# Designing an antibody Fv against a putative Treponema transcriptional regulator

The site on this putative transcriptional regulator from Treponema posed a problem of mixed chemistry. Acidic and basic side chains crowded its largely helical surface, with small nonpolar patches between them, so a binder had to cover those patches while accommodating charges of both signs. All structures and binding effects described here were computed, and none was measured.

Target sequence: MDEKNKPVINLEATAANIKDFRLRKGYSVRDLQKIFGFSSVEAIYGWEKGKYLPSIDNLIILASIYGVSVDDIIIKG

Starting Fv: VH: EVQLVQSGGDLVQPGGSLRLSCAVSGFTISKYLMTWVRQAPGRGLEWVSLILLMGKTLYADSVKGRFTISRDNSKNTLYLQMNSLRVEDTAVYYCARLEQLEDSPDVILYWGQGTLVTVSS VL: DIQMTQSPSALSASVGDRVTITCQASQDISSYVNWYQQKPGKAPKLLIYDASSLHTGVPSRFSGGGSGTDFTFTISSLQPEDIATYYCHQNYKAPFTFGQGTKVELK

Predicted structure:
Amino acid sequence: MDEKNKPVINLEATAANIKDFRLRKGYSVRDLQKIFGFSSVEAIYGWEKGKYLPSIDNLIILASIYGVSVDDIIIKG
Amino acid sequence: EVQLVQSGGDLVQPGGSLRLSCAVSGFTISKYLMTWVRQAPGRGLEWVSLILLMGKTLYADSVKGRFTISRDNSKNTLYLQMNSLRVEDTAVYYCARLEQLEDSPDVILYWGQGTLVTVSS
Amino acid sequence: DIQMTQSPSALSASVGDRVTITCQASQDISSYVNWYQQKPGKAPKLLIYDASSLHTGVPSRFSGGGSGTDFTFTISSLQPEDIATYYCHQNYKAPFTFGQGTKVELK
């Protein structure tokens, strides 16, 4: 694998995709907060603003909620 | 300065088609949620359609299958293609940009000037 | 779909009066209600978001409150420039619906 073919996560595009999936599926940020058991919506907004990626565990849960694979959520490039 | 300048309104017959345009400036159109909202004469506001950041689209049931929201990122322009027009589609159509204020869901904040579509025989 | 029911549909009030408009959602939408002002021939203008947060530049005589299903919008002392139609709007879930509007007129 040369340097040009090494996959890199696009944080901004992945964040946009996470937000787009939520809106398409008709979930509020409060719906996700309740499903994850978070005390606030802060983490979900952090994901959607591209402040940080969800943990691997939380990505697996998101993919299940959205009915897609983790690879469908992560945007490379 | 954020500006949304609309064009394409017209008088059309039932069953006809029309494309509305919304040229934006002061921002990159693909970076924001964009929407169409309409208002029939003397009536309230009705959400019509939304284009998402990655380009997927949402529609109100009243227009689903007949209207298509799209954007051309190279022209920084939002479109609404309206097909199979009905008399009840007569309205002023607004394009608008959504904005996230603080840690709250996006609100409709910047509006175009509106353009009238009249569907009449 | 989430229905937003505004009351009243129209009202007349004098300058200086307190005006209250209510909006009821068909389901719990937390605090995700916004209030817009629209004058004839103009695009709507955001006044209040997240039920009670005053948008920048909006006079402090405007306020909002409520959560869950019942929301209020208040003009503490009506001014002549407040003559307009007011709409509640939910941004909780698509489709993002508006109330039917409340027309505020001078007596």
């Amino acid at each position: 694998m040369d340097e040009k073919n090494k996959p890199v996560i696009n944080l901004e595009a992945t964040a946009a995709n996470i937000k787009d999936f939520r809106l398409r599926k008709g979930y509020s940020v409060r719906d996700l907060q309740k499903i994850f058991g978070f005390s606030s919506v802060e983490a979900i907004y952090g994901w959607e603003k591209g402040k940080y990626l969800p943990s691997i565990d939380n990505l697996i849960i998101l993919a299940s909620i959205y009915g897609v694979s983790v690879d469908d959520i992560i945007i490379k490039g | 300065e954020v500006q949304l300048v609309q064009s394409g309104g017209d008088l059309v017959q039932p069953g006809g088609s029309l494309r509305l345009s919304c040229a934006v400036s002061g921002f990159t159109i693909s970076k924001y949620l964009m929407t169409w909202v309409r208002q029939a004469p003397g009536r309230g506001l009705e959400w019509v359609s939304l284009i998402l950041l990655m380009g997927k689209t949402l529609y109100a049931d009243s227009v689903k299958g007949r209207f298509t929201i799209s954007r051309d990122n190279s022209k920084n322009t939002l479109y609404l293609q309206m097909n199979s027009l009905r008399v009840e589609d007569t309205a002023v159509y607004y394009c608008a940009r959504l904005e996230q204020l603080e840690d709250s869901p996006d609100v409709i904040l910047y509006w175009g000037q509106g353009t009238l579509v009249t569907v009449s025989s | 779909d989430i229905q937003m029911t505004q009351s009243p549909s129209a009202l007349s009030a004098s300058v200086g009066d307190r005006v209250t408009i209510t909006c009821q959602a068909s389901q719990d939408i937390s605090s995700y209600v916004n209030w817009y002002q629209q004058k004839p021939g103009k695009a709507p203008k955001l006044l209040i978001y997240d039920a009670s947060s005053l948008h920048t530049g909006v006079p402090s005589r405007f306020s909002g409150g409520g959560s869950g299903t019942d929301f209020t919008f208040t003009i503490s002392s009506l001014q002549p420039e407040d003559i307009a139609t007011y709409y509640c709007h939910q941004n909780y879930k698509a489709p993002f619906t508006f109330g039917q509007g409340t027309k505020v007129e001078l007596k």

Numbering is sequential along each chain. Binder residues are marked VH or VL, and unmarked residues belong to the target.

In the starting model, VH CDR-H2 lay across Ala16, Asn17, Asp20, Leu23 and Arg24. CDR-H3 reached Lys19, Tyr45 and Lys49, while VL met the stretch from Gly26 to Asp31. This design was the first incumbent, the best so far, on which mutations were made.

## Round 1: VH K31N, VH L53R and VL K93N

The predicted affinity of the VH K31N, VH L53R and VL K93N variant sank far below the incumbent's, and no reliable pose emerged. The lysines had formed salt bridges, VH Lys31 with Glu12 and VL Lys93 with Asp31, which neutral asparagine cannot do. VH Leu53 had covered Ala16, an unpromising partner for arginine. Any of these changes could have been responsible.

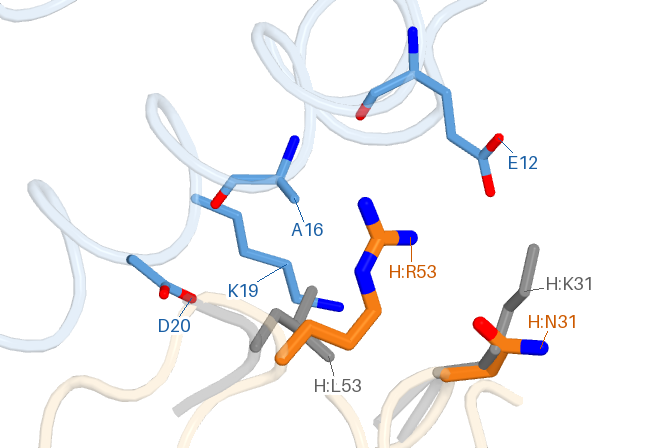
VH L53R and VH K31N are laid onto the earlier pose near Glu12, Ala16, Lys19 and Asp20, with old side chains gray, new ones orange and target residues blue. These views use one predicted model apiece and draw its polar contacts as dashes; the discussion ignores those that don't recur across predictions.

## Round 2: VH L52I and VL S30G

Set against the incumbent, the VH L52I and VL S30G variant was predicted to bind far worse, with no dependable placement on the target. VH Leu52 had nestled against Asp20, Leu23 and Arg24, whereas VL Ser30 only grazed Arg30. Isoleucine's branching near the backbone may have spoiled a close fit, though glycine could also have loosened CDR-L1.

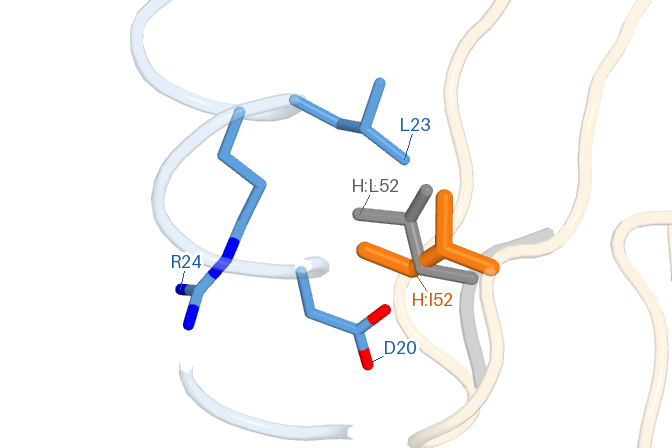
VH L52I is shown with Asp20, Leu23 and Arg24.

## Round 3: VH L58N

With VH L58N in place, the binder was predicted to underperform the incumbent badly. VH Leu58 had rested against Arg24, but asparagine held no lasting contact, and the bridge from VL Lys93 to Asp31 also disappeared. Arginine has a hydrocarbon stem beneath its charged tip, and nonpolar cover for it probably mattered here.

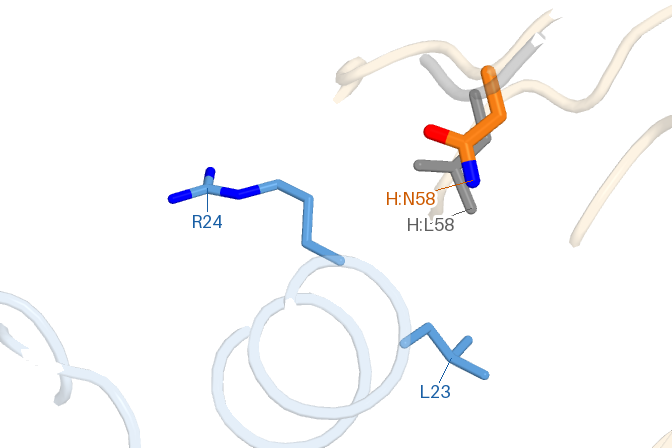
VH L58N is shown with Leu23 and Arg24.

## Round 4: VH K56S

Carrying VH K56S, the modelled complex appeared more stable than the incumbent. VH Lys56 had put a positive charge close to Arg24. Serine kept the contact and added a hydrogen bond to that arginine, while VL Ser30 settled against Arg30. Relief of charge repulsion was the likeliest explanation, and this variant became the incumbent.

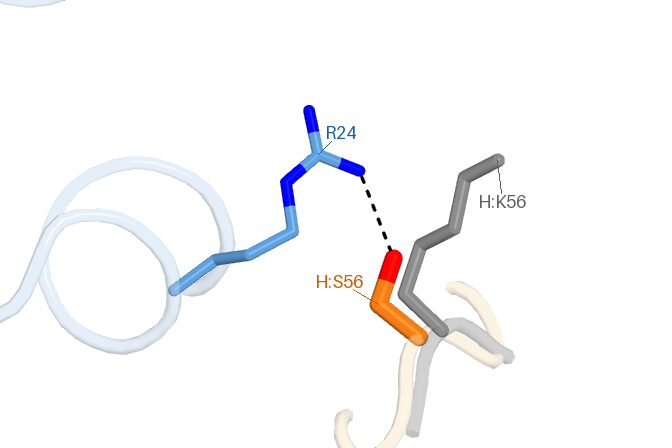
VH K56S is shown with Arg24.

## Round 5: VH S56E, VH S104Y and VL K93Y

The computed affinity of the VH S56E, VH S104Y and VL K93Y variant fell well short of the incumbent's. VH Glu56 made a salt bridge with Arg24, and VH Tyr104, like the serine before it, only brushed Tyr45. VL Tyr93 lay against Gly26, giving up the lysine's bridge to Asp31. That loss may have outweighed the gains, which included a bridge from VH Asp106 to Arg22, but no mutation was isolated.

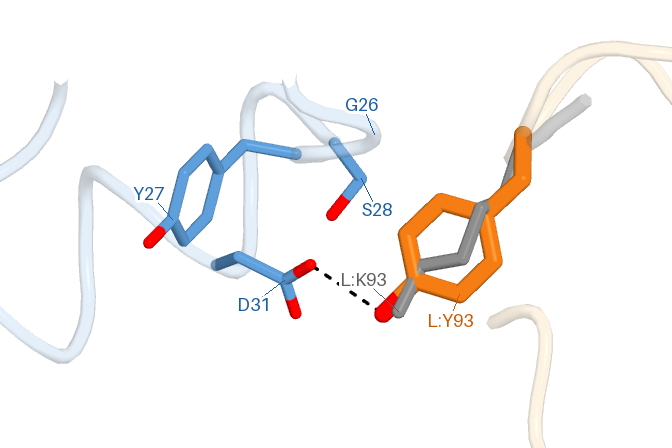
VL K93Y is shown with Gly26, Tyr27, Ser28 and Asp31.

## Round 6: VH M54L, VL K93R and VL F96Y

The VH M54L, VL K93R and VL F96Y variant was computed to bind better than the incumbent, and replaced it. VH Leu54 retained methionine's contacts with Ala16, Asn17 and Asp20, including the backbone hydrogen bond to Asp20. VL Arg93 kept the bridge to Asp31 while leaning on Gly26 instead of Ser28, and VL position 96 still only skimmed Leu23. Each mutation broadly conserved its chemistry, and the contacts did not reveal which helped.

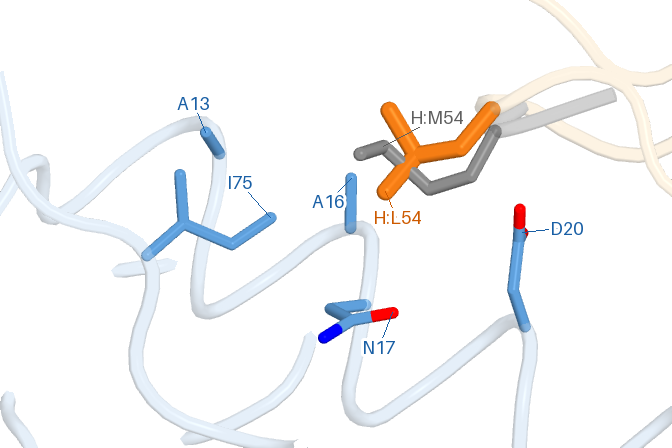
VH M54L is shown with Ala13, Ala16, Asn17, Asp20 and Ile75.

## Round 7: VH E102D

With VH E102D in place, predicted binding roughly matched that of the incumbent, which was retained. Both glutamate and aspartate made only marginal contact with Lys49, so shortening this peripheral acid apparently mattered little.

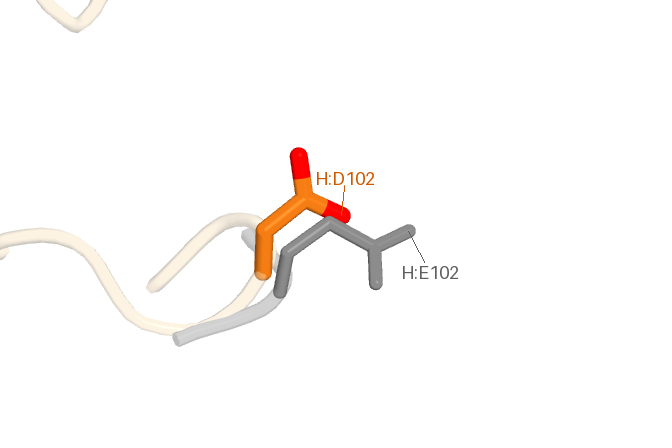
VH E102D is shown, with no target residue near enough to be drawn.

## Round 8: VH L33P and VH S56Q

Carrying VH L33P and VH S56Q, the complex was predicted to be much less stable than the incumbent, and its pose was uncertain. VH Leu33 had made a hydrophobic contact with Leu23, and VH Ser56 had sat against Arg24. Proline may have distorted the backbone while removing that nonpolar cover, or the longer glutamine may have crowded the arginine.

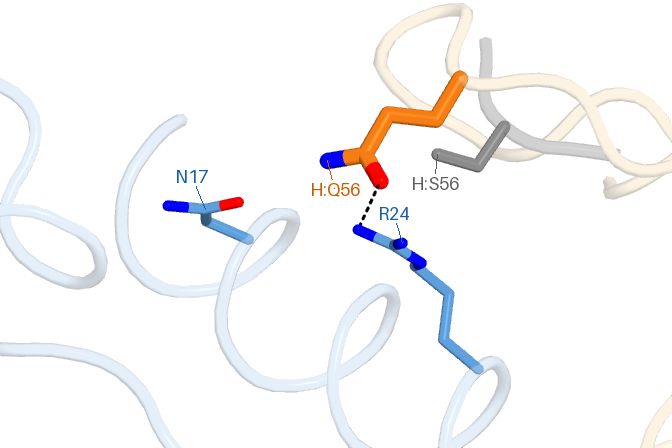
VH S56Q is shown with Asn17 and Arg24.

## Round 9: VH L52E

The VH L52E variant's expected affinity dropped far below the incumbent's. Glutamate gained a salt bridge with Arg24 and a hydrogen bond to its backbone, but abandoned Leu23 and brought a negative charge close to Asp20. VH Leu54 also lost its snug fit against Asp20. Lying between opposite charges and beside a leucine, this position seemed better served by an uncharged, nonpolar side chain.

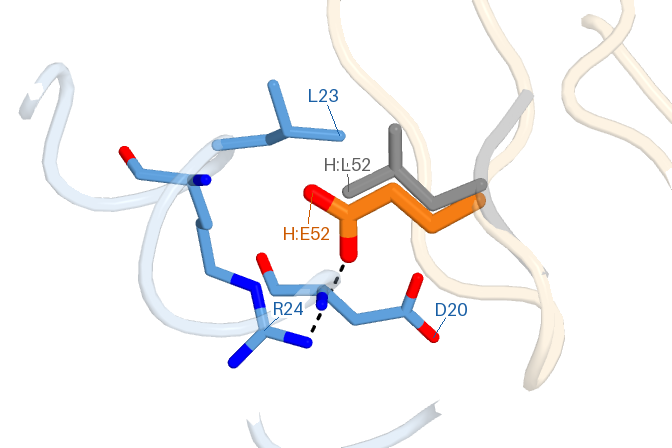
VH L52E is shown with Asp20, Leu23 and Arg24.

## Round 10: VH L52Y, VL S30Y and VL Y92S

Compared with the incumbent, the VH L52Y, VL S30Y and VL Y92S variant was predicted to be an inferior binder. VH Tyr52 touched the same residues as leucine had, and VL Tyr30 lay against Arg30 and hydrogen-bonded to Asp31 and Lys34. VL Ser92, however, lost the tyrosine's hydrogen bonds to Ser28 and Asp31. The cost could have come from that loss or from extra bulk at VH position 52.

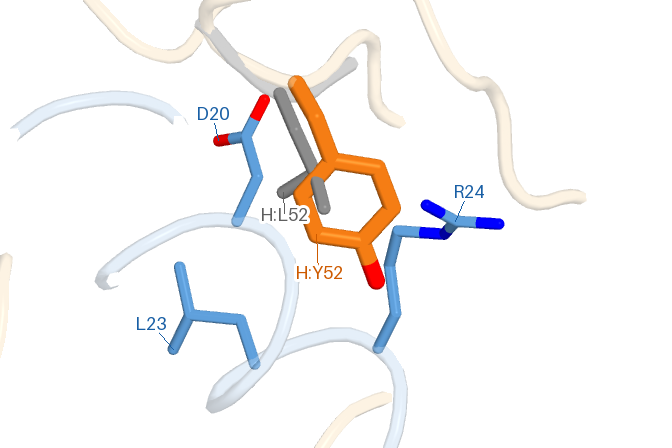
VH L52Y is shown with Asp20, Leu23 and Arg24.

## Round 11: VH L52Q, VH G55K and VL Y92R

With VH L52Q, VH G55K and VL Y92R in place, the binder fell far behind the incumbent in predicted binding. VH Gln52 hydrogen-bonded to the backbone of Asp20 but left Leu23 and Arg24, and VH Ser56 also came away from Arg24. VH Lys55, like glycine, scarcely reached Asp20, while VL Arg92 formed a salt bridge with Asp31. New polar contacts plausibly failed to repay the lost nonpolar cover, though replacing a loop glycine could also have hurt.

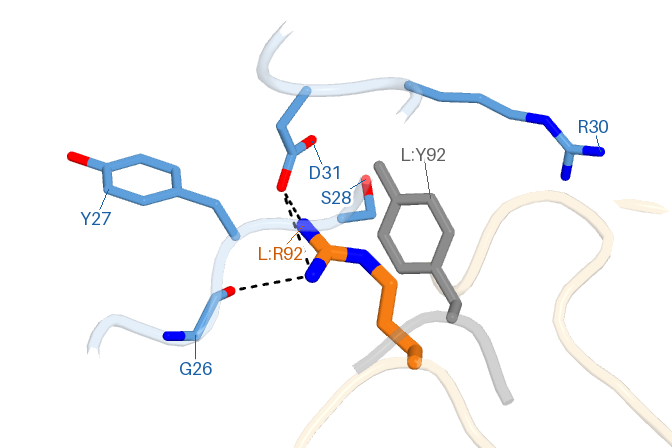
VL Y92R is shown with Gly26, Tyr27, Ser28, Arg30 and Asp31.

## Round 12: VH I108L

Carrying VH I108L, the modelled complex appeared about as stable as the incumbent, which stayed in place. Neither side chain engaged the target consistently, which probably explains why this CDR-H3 position tolerated an exchange of isomers.

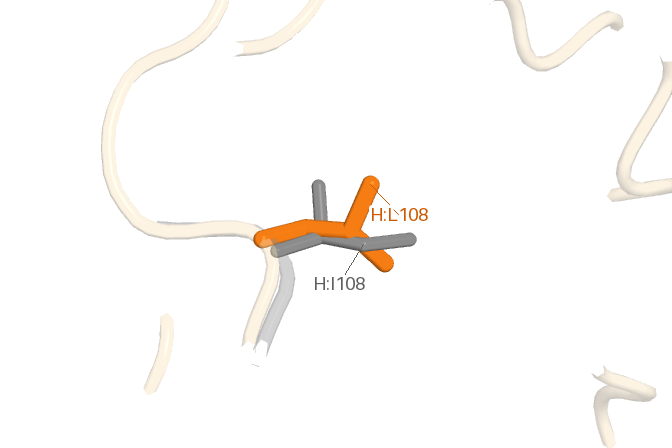
VH I108L is shown, with no target residue close enough to appear.

## Round 13: VH Q100F and VH D106G

The predicted affinity of the VH Q100F and VH D106G variant lay far beneath the incumbent's, and the binder could not be placed with confidence. VH Gln100 had rested against Tyr45, and VH Asp106 had paired with Lys19. Glycine removed that charge and may have slackened CDR-H3, while phenylalanine may have been too bulky. Their effects could not be separated.

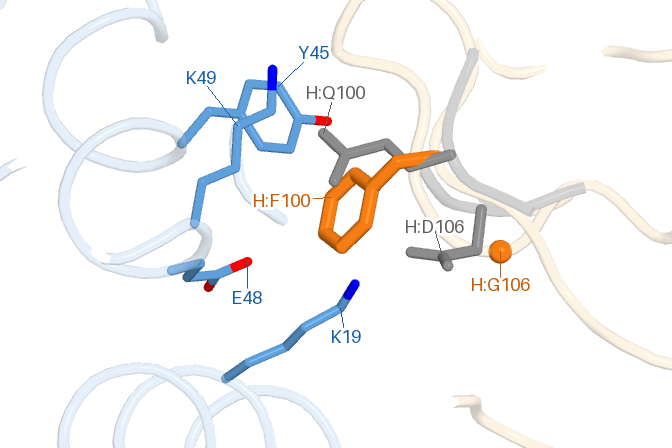
VH Q100F and VH D106G are laid onto the earlier pose near Lys19, Tyr45, Glu48 and Lys49.

## Round 14: VH S104N

Set beside the incumbent, the VH S104N variant was essentially indistinguishable in computed binding and was not kept. Asparagine only grazed Tyr45, losing the backbone hydrogen bond that serine had made to it. Elsewhere, VL Tyr32 and VL Tyr92 gained contacts with Arg30, and the changes may have offset one another.

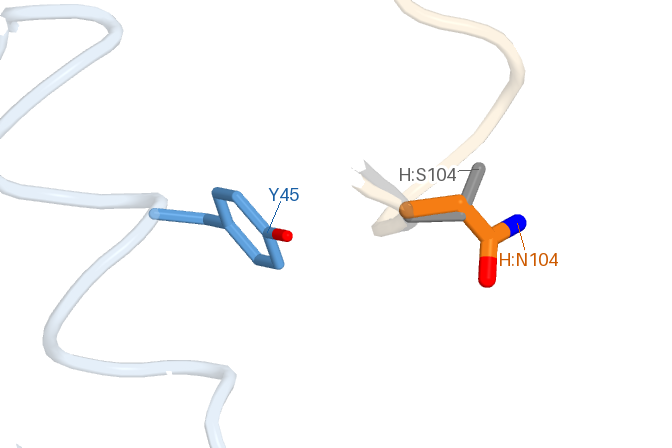
VH S104N is shown with Tyr45.

## Round 15: VH E102D and VL A94V

With VH E102D and VL A94V in place, the binder was predicted to outbind the incumbent and succeeded it. VH Asp102 remained marginal to Lys49, while VL Val94 just reached Leu23, which alanine had not steadily touched. VL Tyr32 and VL Tyr92 closed on Arg30, and the latter lost its hydrogen bond to Asp31.

Since VH E102D alone had been neutral, the valine probably supplied the gain, alone or in concert with it. Extra nonpolar bulk near Leu23 was a plausible reason, as the same Arg30 contacts had appeared in round 14 without net benefit.

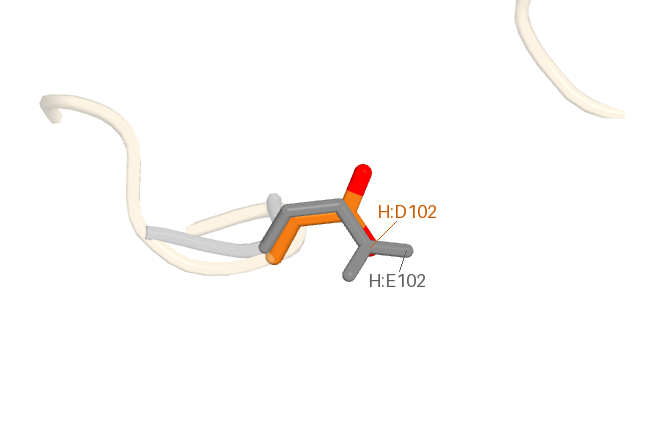
VH E102D is shown without target residues, as none lies close enough.

## Round 16: VH D106G and VL Y96D

Carrying VH D106G and VL Y96D, the complex was computed to be far less stable than the incumbent, and the binder adopted a different pose. VH Gly106 lost the bridge to Lys19 and ended up glancing off Arg24. VL Asp96 formed a salt bridge with Arg24, where tyrosine had lightly touched Leu23. Losing one charge pair and offering another may together have drawn the binder out of position.

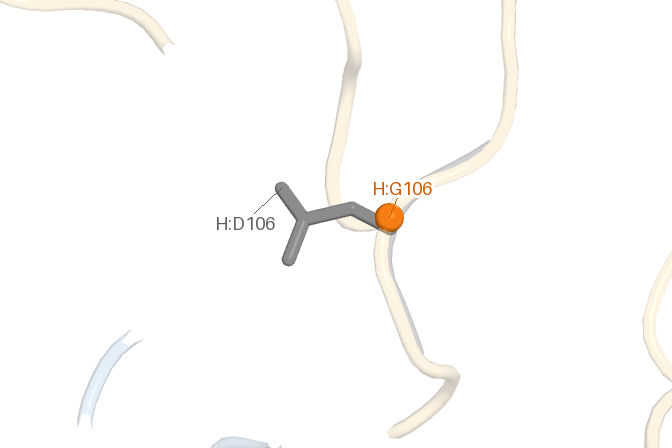
VH D106G is shown with the old binder laid onto the new pose and no target residue near enough to be drawn.

## The final design

The best design came from round 15 and carried VH M54L, K56S and E102D with VL K93R, A94V and F96Y. Its predicted binding was far better than the starting design's, and its interface was modelled with confidence.

Final Fv: VH: EVQLVQSGGDLVQPGGSLRLSCAVSGFTISKYLMTWVRQAPGRGLEWVSLILLLGSTLYADSVKGRFTISRDNSKNTLYLQMNSLRVEDTAVYYCARLEQLDDSPDVILYWGQGTLVTVSS VL: DIQMTQSPSALSASVGDRVTITCQASQDISSYVNWYQQKPGKAPKLLIYDASSLHTGVPSRFSGGGSGTDFTFTISSLQPEDIATYYCHQNYRVPYTFGQGTKVELK

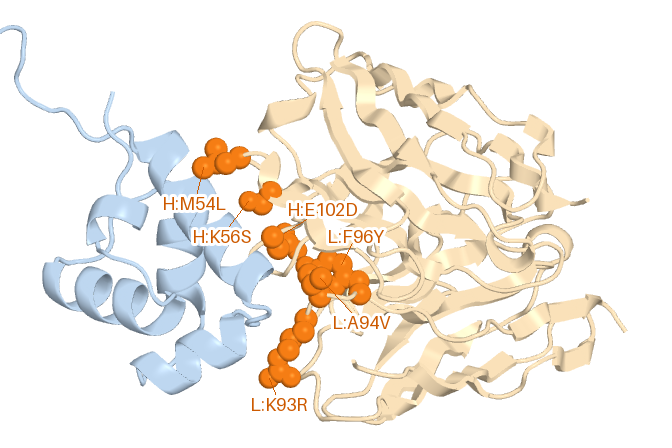
The whole final complex is shown with the target pale blue, the binder pale orange and side chains that differ from the start as orange spheres.

## What this target wants

The predictions favored nonpolar cover for the helix from Ala16 to Arg24, supplied by leucines at VH positions 33, 52, 53, 54 and 58, with VL Val94 at the edge of Leu23. Single mutations supported VH Leu52 and VH Leu58 most directly. Beside Arg24, small, neutral serine at VH position 56 was preferred to lysine.

Around this core, the favored designs paired VH Lys31 with Glu12, VH Asp103 with Lys49, VH Asp106 with Lys19 and VL Arg93 with Asp31. VH Gln100 lay against Tyr45, and VL Tyr32 and VL Tyr92 covered Ser28 to Arg30. Evidence for these roles came from modelled contacts and combined mutations, so it was less direct.

The predictions argued against polar replacements for the central leucines and against removing the surrounding salt bridges. Every variant that gained a salt bridge to Arg24 was predicted to bind far worse, although only VH L52E was tested alone. Overall, they favored covering that arginine with uncharged side chains and keeping charge pairs at the rim.